Nanobody design against a bacterial DUF1491 domain-containing protein

Target sequence: MIIELKSEILINAGIRAAERNFTNAYVTKRGDSEAGAIFVKVDTLDGYAKLFTRNLKYDLINENDVVEFVNLYPDKKLQNIDIDKRITKEIQIDSDCWIVEIEDKEGRNPFQNLNC

Starting nanobody, numbered sequentially like the target: QVQLVESGGGLVQAGGSLRLSCAVSGRTYNILEVGWFRQAPGKEREFVAGIIVALPQTYVADSAKGRFTISRDNAKNSVYLQMDSLKPEDTALYYCAAERAYYFSSQPQRDRWDYWGQGTQVTVSS

Predicted starting complex, target first:
């Protein structure tokens, strides 16, 4: 099966994955449909949140790009307001980025199988 | 246009195993998800397992967790359902289905399974 790496298609996939895990997910800011950067905020519903971004790596074995989402603050517990300030800065740097907000008490990012 | 062809169904004893295959062909661009559904006589069709094509995650319904595994082979454009520890309650017609990805500007419809195979029968005897 051909995997389309366009940003909007990846957002579709992540929203469907959230639905499969019975979690709420919203696109709160649209970006460029083809190449816009993707930021995923996961609100853990206790005043804190995690922030993930898309990382594109080339897989030499399969000769294709591999999409992963990495936690920008893997060893920290940040309040929603701090995450929102970071998101505001990312939008100022690149107004074509996508922002997705997810609500999950366990802080999981359904865009990837990796738990951070 | 996407075509789905299921195979691998049959008669098996309780406790046994079967592997279903779904060959996906045609215009396979922008497929959001490929999944397995089943329908027993007199019952509603139910989701069994799915793969979101752009992501590595797989999903299995609660009734099949621990017994069924969904996988894919992208080189063969195929999706598989490994069914272990089969029970008579698993007897059903099993369908492969696919859903297209959508654009948010188009106000997407949810749970829109655009393409369906003809089904393959699984019968589990006691």
């Amino acid at each position: 099966m051909i995997i389309e790496l366009k940003s909007e298609i990846l957002i579709n996939a992540g929203i469907r994955a959230a639905e499969r895990n019975f979690t709420n997910a919203y696109v709160t800011k649209r970006g460029d449909s083809e190449a816009g950067a993707i930021f995923v905020k996961v609100d853990t519903l206790d005043g804190y949140a995690k922030l993930f971004t898309r990382n594109l790596k080339y897989d030499l074995i399969n000769e294709n790009d591999v999409v992963e989402f990495v936690n920008l603050y893997p060893d920290k517990k940040l309040q929603n307001i701090d995450i929102d300030k970071r998101i505001t800065k990312e939008i100022q740097i690149d107004s074509d980025c996508w922002i997705v907000e997810i609500e999950d008490k366990e802080g999981r990012n359904p865009f990837q199988n990796l738990n951070c | 246009q996407v075509q789905l062809v299921e195979s691998g169904g049959g008669l098996v004893q309780a406790g046994g195993s079967l592997r279903l295959s779904c060959a996906v062909s045609g215009r396979t661009y922008n497929i959001l998800e490929v999944g397995w559904f089943r329908q027993a006589p007199g019952k509603e069709r139910e989701f069994v397992a799915g793969i979101i094509v752009a992501l590595p995650q797989t999903y299995v319904a609660d009734s099949a967790k621990g017994r069924f595994t969904i996988s894919r082979d992208n080189a063969k454009n195929s999706v598989y359902l490994q069914m272990d520890s089969l029970k008579p309650e698993d007897t059903a017609l099993y369908y492969c289905a696919a859903e297209r990805a959508y654009y948010f500007s188009s106000q997407p419809q949810r749970d829109r399974w655009d393409y369906w195979g003809q089904g393959t029968q699984v019968t589990v005897s006691s």

All structures and effects described here come from computational predictions of the binding interface, not from measurements.

1. Is the Y59E+A101H variant a stronger binder than the template (the running best, initially the starting nanobody), whose Tyr59 (CDR2) rests on target Arg20 and Ala101 (CDR3) on target Ile9 and Asn12? No, it is predicted to be far weaker, with no reliable docking. Glutamate may be a poor substitute for the ring, or histidine may crowd the target helix.

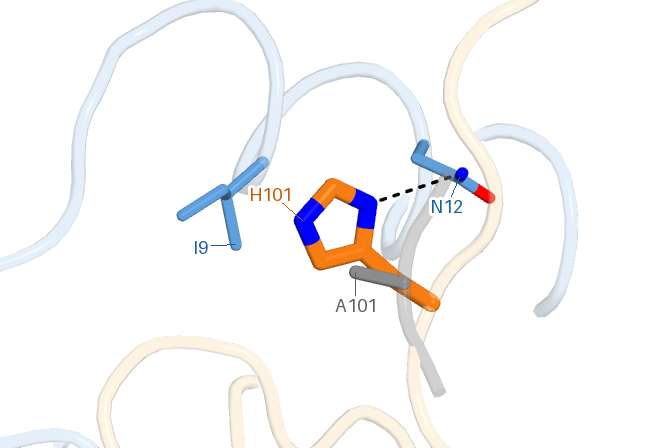
A101H beside target Ile9 and Asn12, with the old side chain gray, the new one orange and target residues blue. Here and below, any dashes link polar atoms that lie close in one sampled model; the text follows the consensus of the predictions, so the two can differ.

2. Would you expect N30D+S105A to destabilise the complex, when Asn30 (CDR1) only grazes target Glu4 and Ile9, and Ser105 (CDR3) target Glu8 and Arg30? No, predicted stability stays about the same, and the template stands. Asp30 brushes Ile9, Ala105 has no steady partner, and binder Arg110 loses its salt bridge to target Glu19. These contacts seem peripheral.

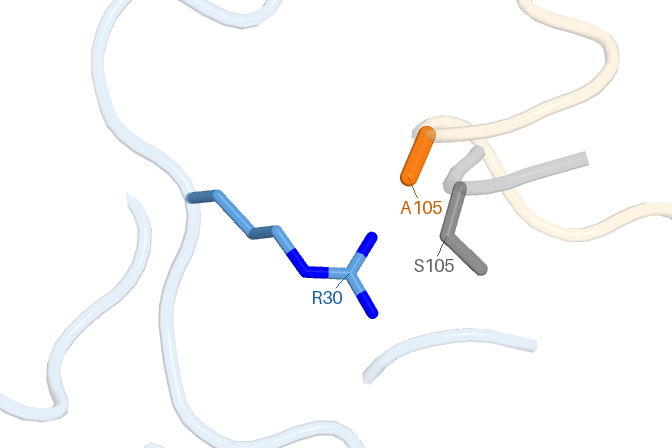
S105A near target Arg30.

3. Can you tell me whether Y59L+Y103V improves or worsens binding, given that Tyr59 lies against target Arg20 and Tyr103 (CDR3) against target Glu8 and Ile9? It sharply worsens predicted binding, leaving the pose uncertain. Smaller aliphatic groups may cover less of the helix than rings do, though either replacement could be responsible.

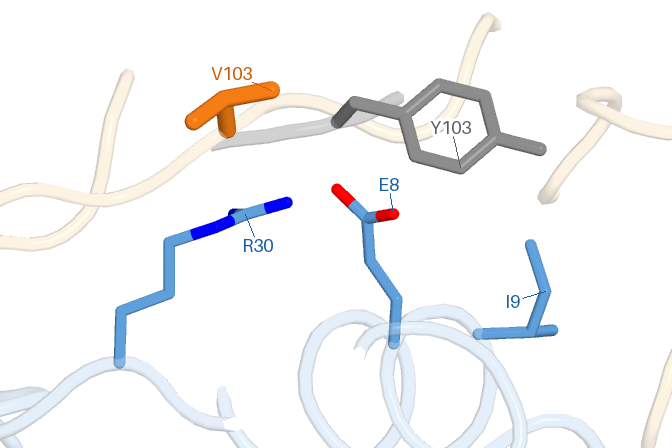
Y103V with target Glu8, Ile9 and Arg30.

4. Could you let me know whether N30Q+E33Y is likely to hurt the interaction? In CDR1, Asn30 skims target Glu4 and Ile9, while Glu33 forms salt bridges with target Arg16 and Arg20. Yes, it likely hurts badly, and no dependable complex emerges. Losing the negative charge that pairs with both arginines is the more plausible cause.

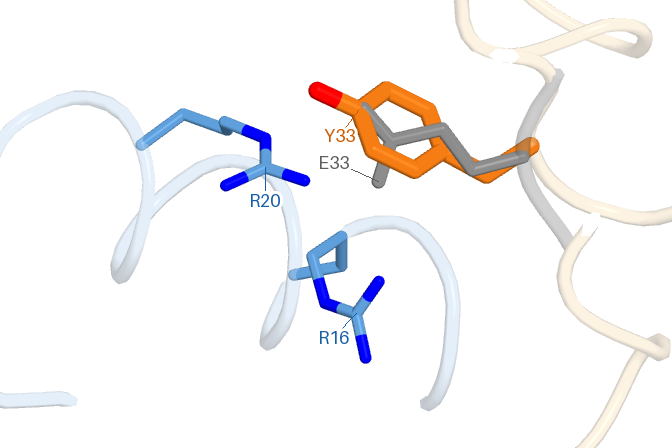
E33Y with target Arg16 and Arg20.

5. Is Y29I+Q57L a stronger binder? Tyr29 (CDR1) brushes target Ile2, and Gln57 (CDR2) hydrogen-bonds to the backbone of target Pro110 and Gln112 while contacting Gln112 and Asn113. No, it is modelled as much weaker, without a settled pose. Leucine's side chain cannot make those hydrogen bonds, which may explain the loss.

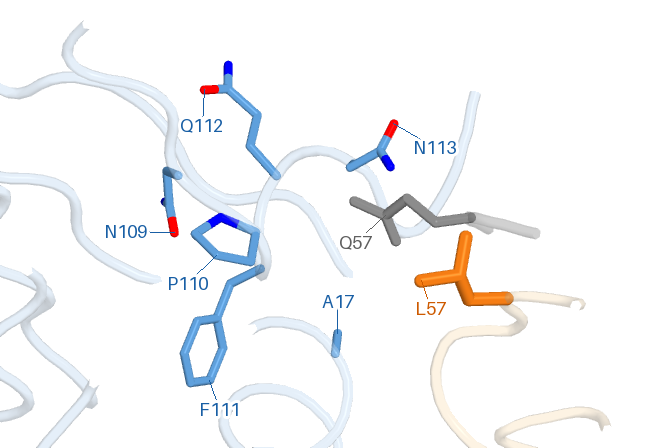
Q57L beside target Pro110, Phe111, Gln112 and Asn113.

6. Would you expect Q57S+F104S to destabilise the complex? Gln57 holds the backbone of target Pro110 and Gln112; Phe104 (CDR3) nestles among target Glu8, Ile11, Asn12, Ile15, Val27 and Trp98, with a backbone hydrogen bond to Glu8. Yes, the complex is likely severely destabilised, with no trustworthy pose. Serine may be too short to replace Gln57, and it offers little hydrophobic surface at 104.

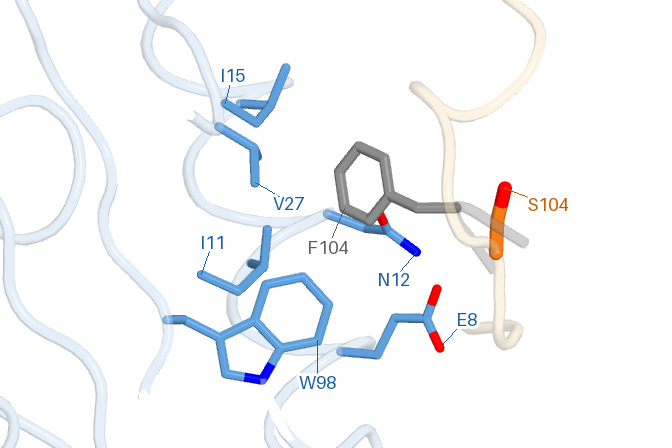
F104S among target Glu8, Ile11, Asn12, Ile15, Val27 and Trp98.

7. Does L32F+D111N improve or worsen binding, given that Leu32 (CDR1) sits against target Asn12, Ala13 and Arg16, and Asp111 (CDR3) near the like-charged target Glu19? It greatly worsens predicted binding, and placement becomes unreliable. Removing a repulsion should be harmless, so a ring too bulky for position 32 is the likelier culprit.

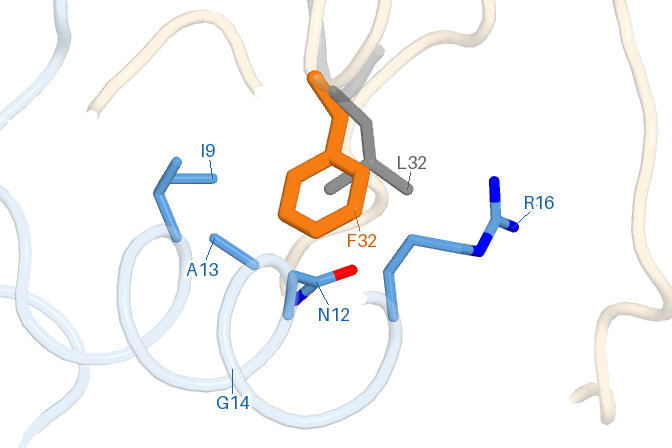
L32F against target Asn12, Ala13 and Arg16.

8. Is V53E+Y102F likely to hurt the interaction, when Val53 (CDR2) contacts target Met1, and Tyr102 (CDR3) leans on target Asn12 and hydrogen-bonds to it through its own backbone? Yes, it likely does serious harm, and docking is uncertain. Phenylalanine could keep that backbone bond, so suspicion falls more on placing a charge beside the hydrophobic methionine.

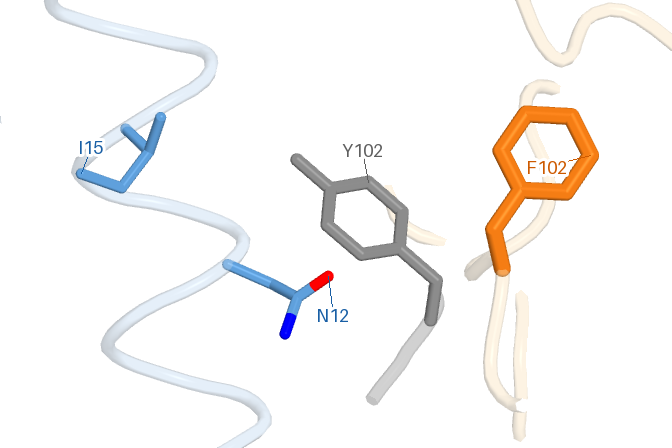
Y102F near target Asn12 and Ile15.

9. Is F104S+D111E a stronger binder, with replacements for the ring lodged by target Ile11, Val27 and Trp98 and the aspartate near target Glu19? No, it is predicted to bind about as well, so the template stays. Ser104 merely grazes target Glu8, but the longer Glu111 makes a salt bridge with target Arg20, perhaps compensating. Phe104 is therefore not indispensable, which points toward Q57S in step 6.

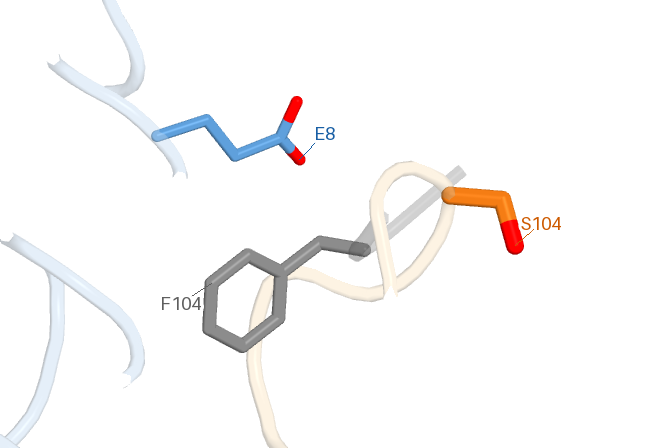
F104S near target Glu8.

10. Would you expect I52F+S105G to destabilise the complex, when Ile52 (CDR2) fits against target Ala13, Arg16 and Ala17, and Ser105 skims target Glu8 and Arg30? Yes, it is likely strongly destabilised, with no convincing pose. The helix may leave too little room for phenylalanine, or glycine may loosen CDR3.

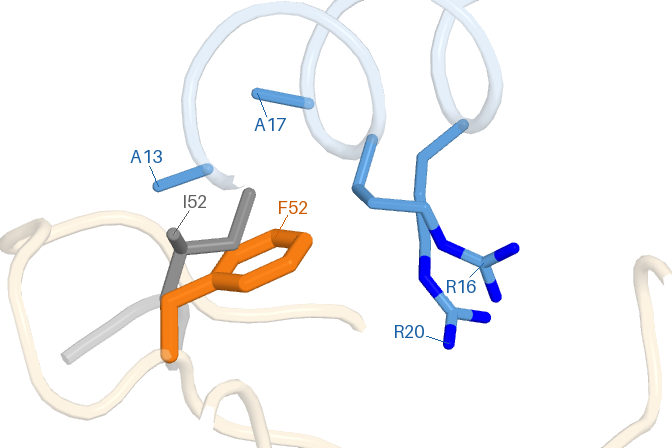
I52F with target Ala13, Arg16, Ala17 and Arg20.

11. Can you tell me whether A101G+F104T improves or worsens binding? Ala101 touches target Ile9 and Asn12, and Phe104 covers the patch around target Ile11 and Trp98. It worsens predicted binding greatly, and no reliable complex forms. Both replacements remove packing surface, and unlike step 9, no accompanying replacement offers a salt bridge in return.

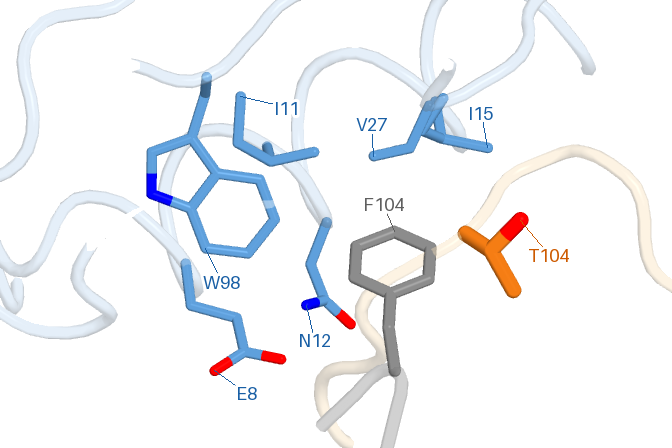
F104T among target Glu8, Ile11, Asn12, Ile15, Val27 and Trp98.

12. Could you let me know whether N30D+Y59F is likely to hurt, with Asn30 grazing target Glu4 and Ile9, and Tyr59 resting on target Arg20? No, it should actually help, and the variant becomes the template. Phe59 stays on Arg20 and Asp30 brushes Ile9. Binder Val24 and Asn74 gain contacts with target Met1 as Val79 loses one, and binder Tyr29 gains a backbone hydrogen bond with target Glu4. Since N30D appeared in the neutral step 2, shedding the hydroxyl at 59 may matter more, though neither replacement is tried alone.

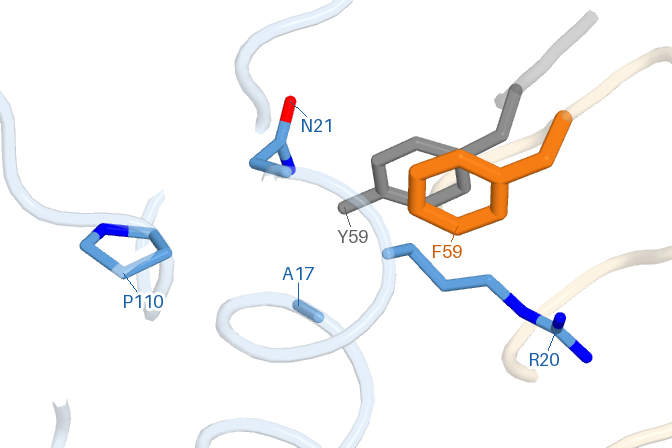
Y59F with target Ala17, Arg20, Asn21 and Pro110.

13. Is T28I+S105G a stronger binder, given that Thr28 (CDR1) contacts target Met1 and hydrogen-bonds to the backbone of target Ile2, while Ser105 brushes target Arg30? No, it is computed to be far weaker. Ile28 hardly reaches Ile2, and Gly105 has no steady contact. Binder Val24 and Val34 lose Met1, and the Tyr29 backbone bond disappears, suggesting that threonine's hydroxyl helps secure the target's N-terminus. Glycine may also contribute.

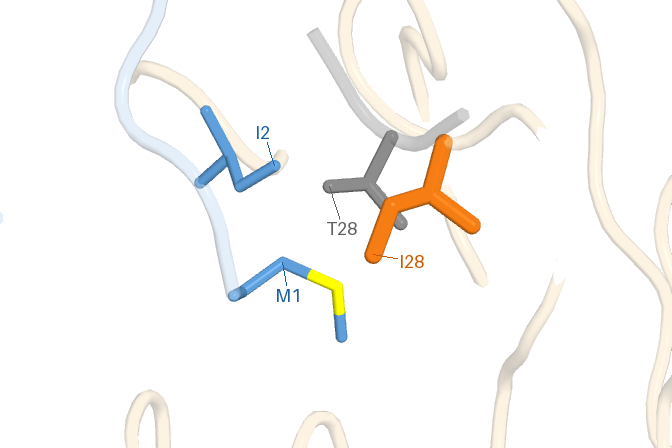
T28I beside target Met1 and Ile2.

14. Would you expect T58F+S105E to destabilise the complex, when Thr58 (CDR2) only skims target Asn115 and Ser105 target Arg30? No, the complex is likely stabilised, and this becomes the template. Phe58 remains marginal, while Glu105 lies against Arg30 and binder Tyr102 regains packing with target Asn12. Glutamate's length and opposite charge plausibly suit Arg30, although no salt bridge is seen and Phe58 may share the credit.

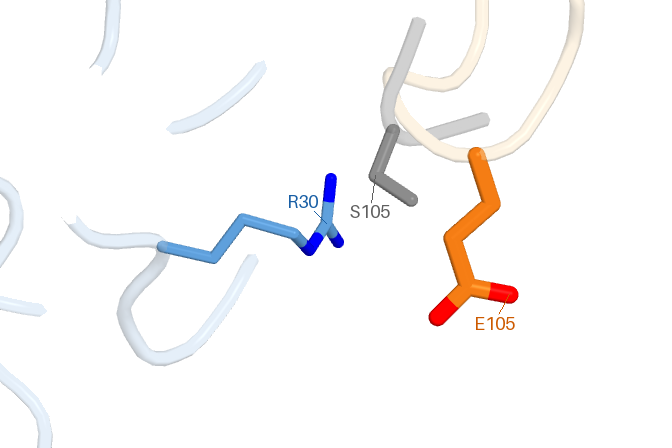
S105E beside target Arg30.

15. Does F59Y+Y102T improve or worsen binding, with Phe59 against target Ala17 and Arg20, and Tyr102 against target Asn12? It substantially worsens predicted binding. Tyr59 packs only against Arg20, and Thr102 keeps the backbone bond to Asn12 without the packing. Binder Thr28 loses its bond to target Ile2, while binder Asp111 pairs with Arg20. Reduced coverage of the helix may outweigh that new salt bridge.

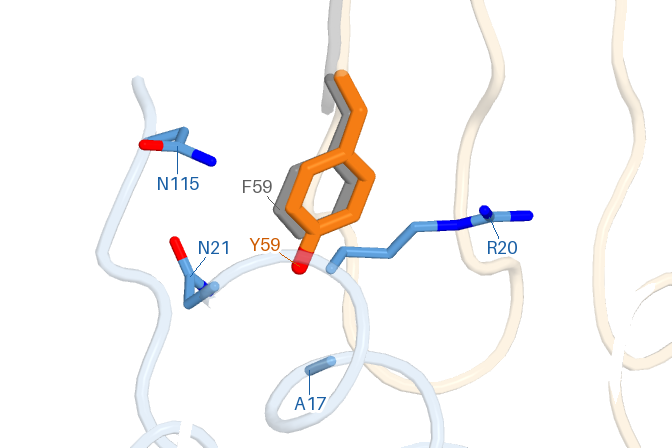
F59Y with target Ala17, Arg20, Asn21 and Asn115.

16. Is I31K+F58Y likely to hurt the interaction, when Ile31 (CDR1) just brushes target Ile3 and Phe58 target Asn115? Yes, it likely hurts a great deal, leaving no credible pose. Such faint contacts do not explain the result; lysine might disturb the shape of CDR1.

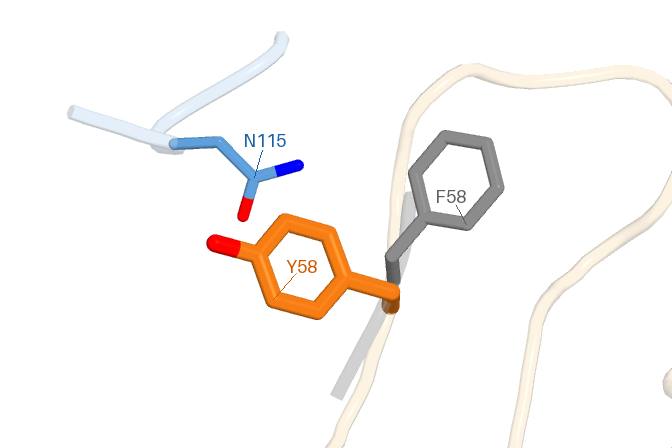
F58Y near target Asn115.

17. Is the P56L variant a stronger binder, given that Pro56 (CDR2) only grazes target Asn113? Yes, it is predicted to be stronger and becomes the template. Leu56 has no steady target contact, while binder Phe104 gains packing with target Glu8. The benefit seems indirect, perhaps because removing proline lets CDR2 relax.

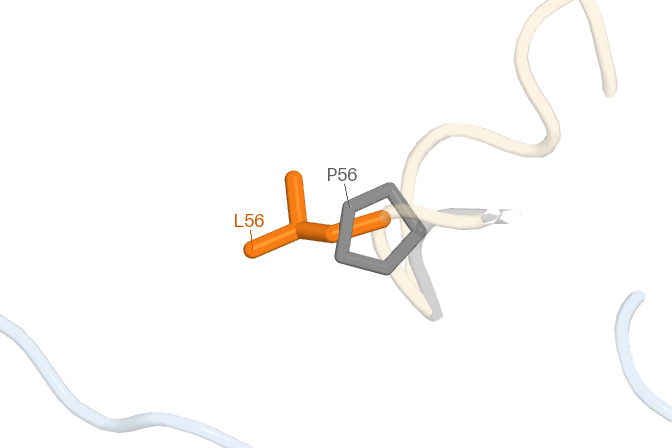
P56L, with no target residue close enough to be drawn.

18. Would you expect L32W to destabilise the complex, with Leu32 set against target Asn12, Ala13 and Arg16? Yes, it is likely heavily destabilised, with no dependable docking. This lone replacement echoes step 7 and suggests that large rings do not fit here.

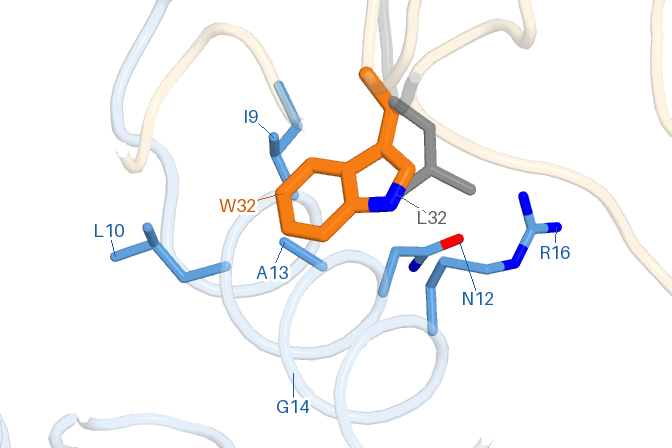
L32W against target Asn12, Ala13 and Arg16.

The best design comes from step 17 and carries N30D+P56L+T58F+Y59F+S105E. It is predicted to bind far better than the starting nanobody, with a confidently modelled interface.

Final sequence: QVQLVESGGGLVQAGGSLRLSCAVSGRTYDILEVGWFRQAPGKEREFVAGIIVALLQFFVADSAKGRFTISRDNAKNSVYLQMDSLKPEDTALYYCAAERAYYFESQPQRDRWDYWGQGTQVTVSS

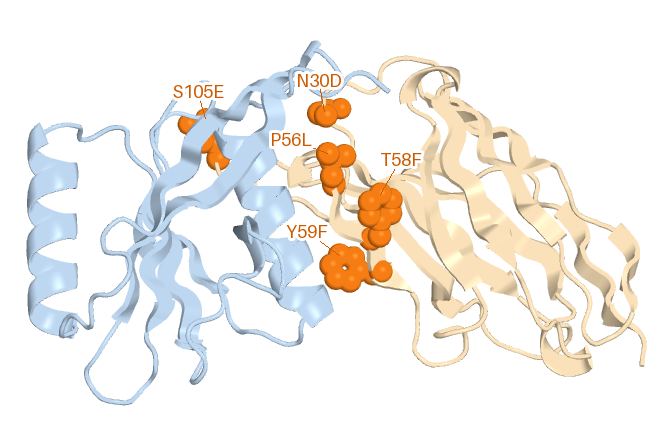
The final complex, with the target pale blue, the binder pale orange and side chains that differ from the start as orange spheres.

The predictions favor a binder that closely follows the target helix from Glu8 to Arg20. Binder Leu32, Ile52, Leu55 and Ala101 supply compact hydrophobic surfaces, Glu33 and Glu99 supply negative charge for target Arg16, and Glu33 also pairs with target Arg20. Aromatic side chains suit binder positions 59 (preferably phenylalanine), 102 and 103. Phe104 covers the patch around target Ile11, Val27 and Trp98, although its loss is tolerated alongside D111E.

At the edges, the predictions favor hydrophobic binder residues such as Val24, Val34 and Val53 around target Met1, with Thr28, Asn74 and Asn77 hydrogen-bonding to the N-terminal backbone. They also favor binder Gln57 for the backbone near target Pro110, glutamate at 105 beside target Arg30, and leucine over proline at 56.

The clearest thing to avoid is a large ring at binder position 32. Paired replacements also caution against a ring at 52, a charge at 53, glycine at 101 or 105, and losing the polar groups of Thr28, Glu33 or Gln57.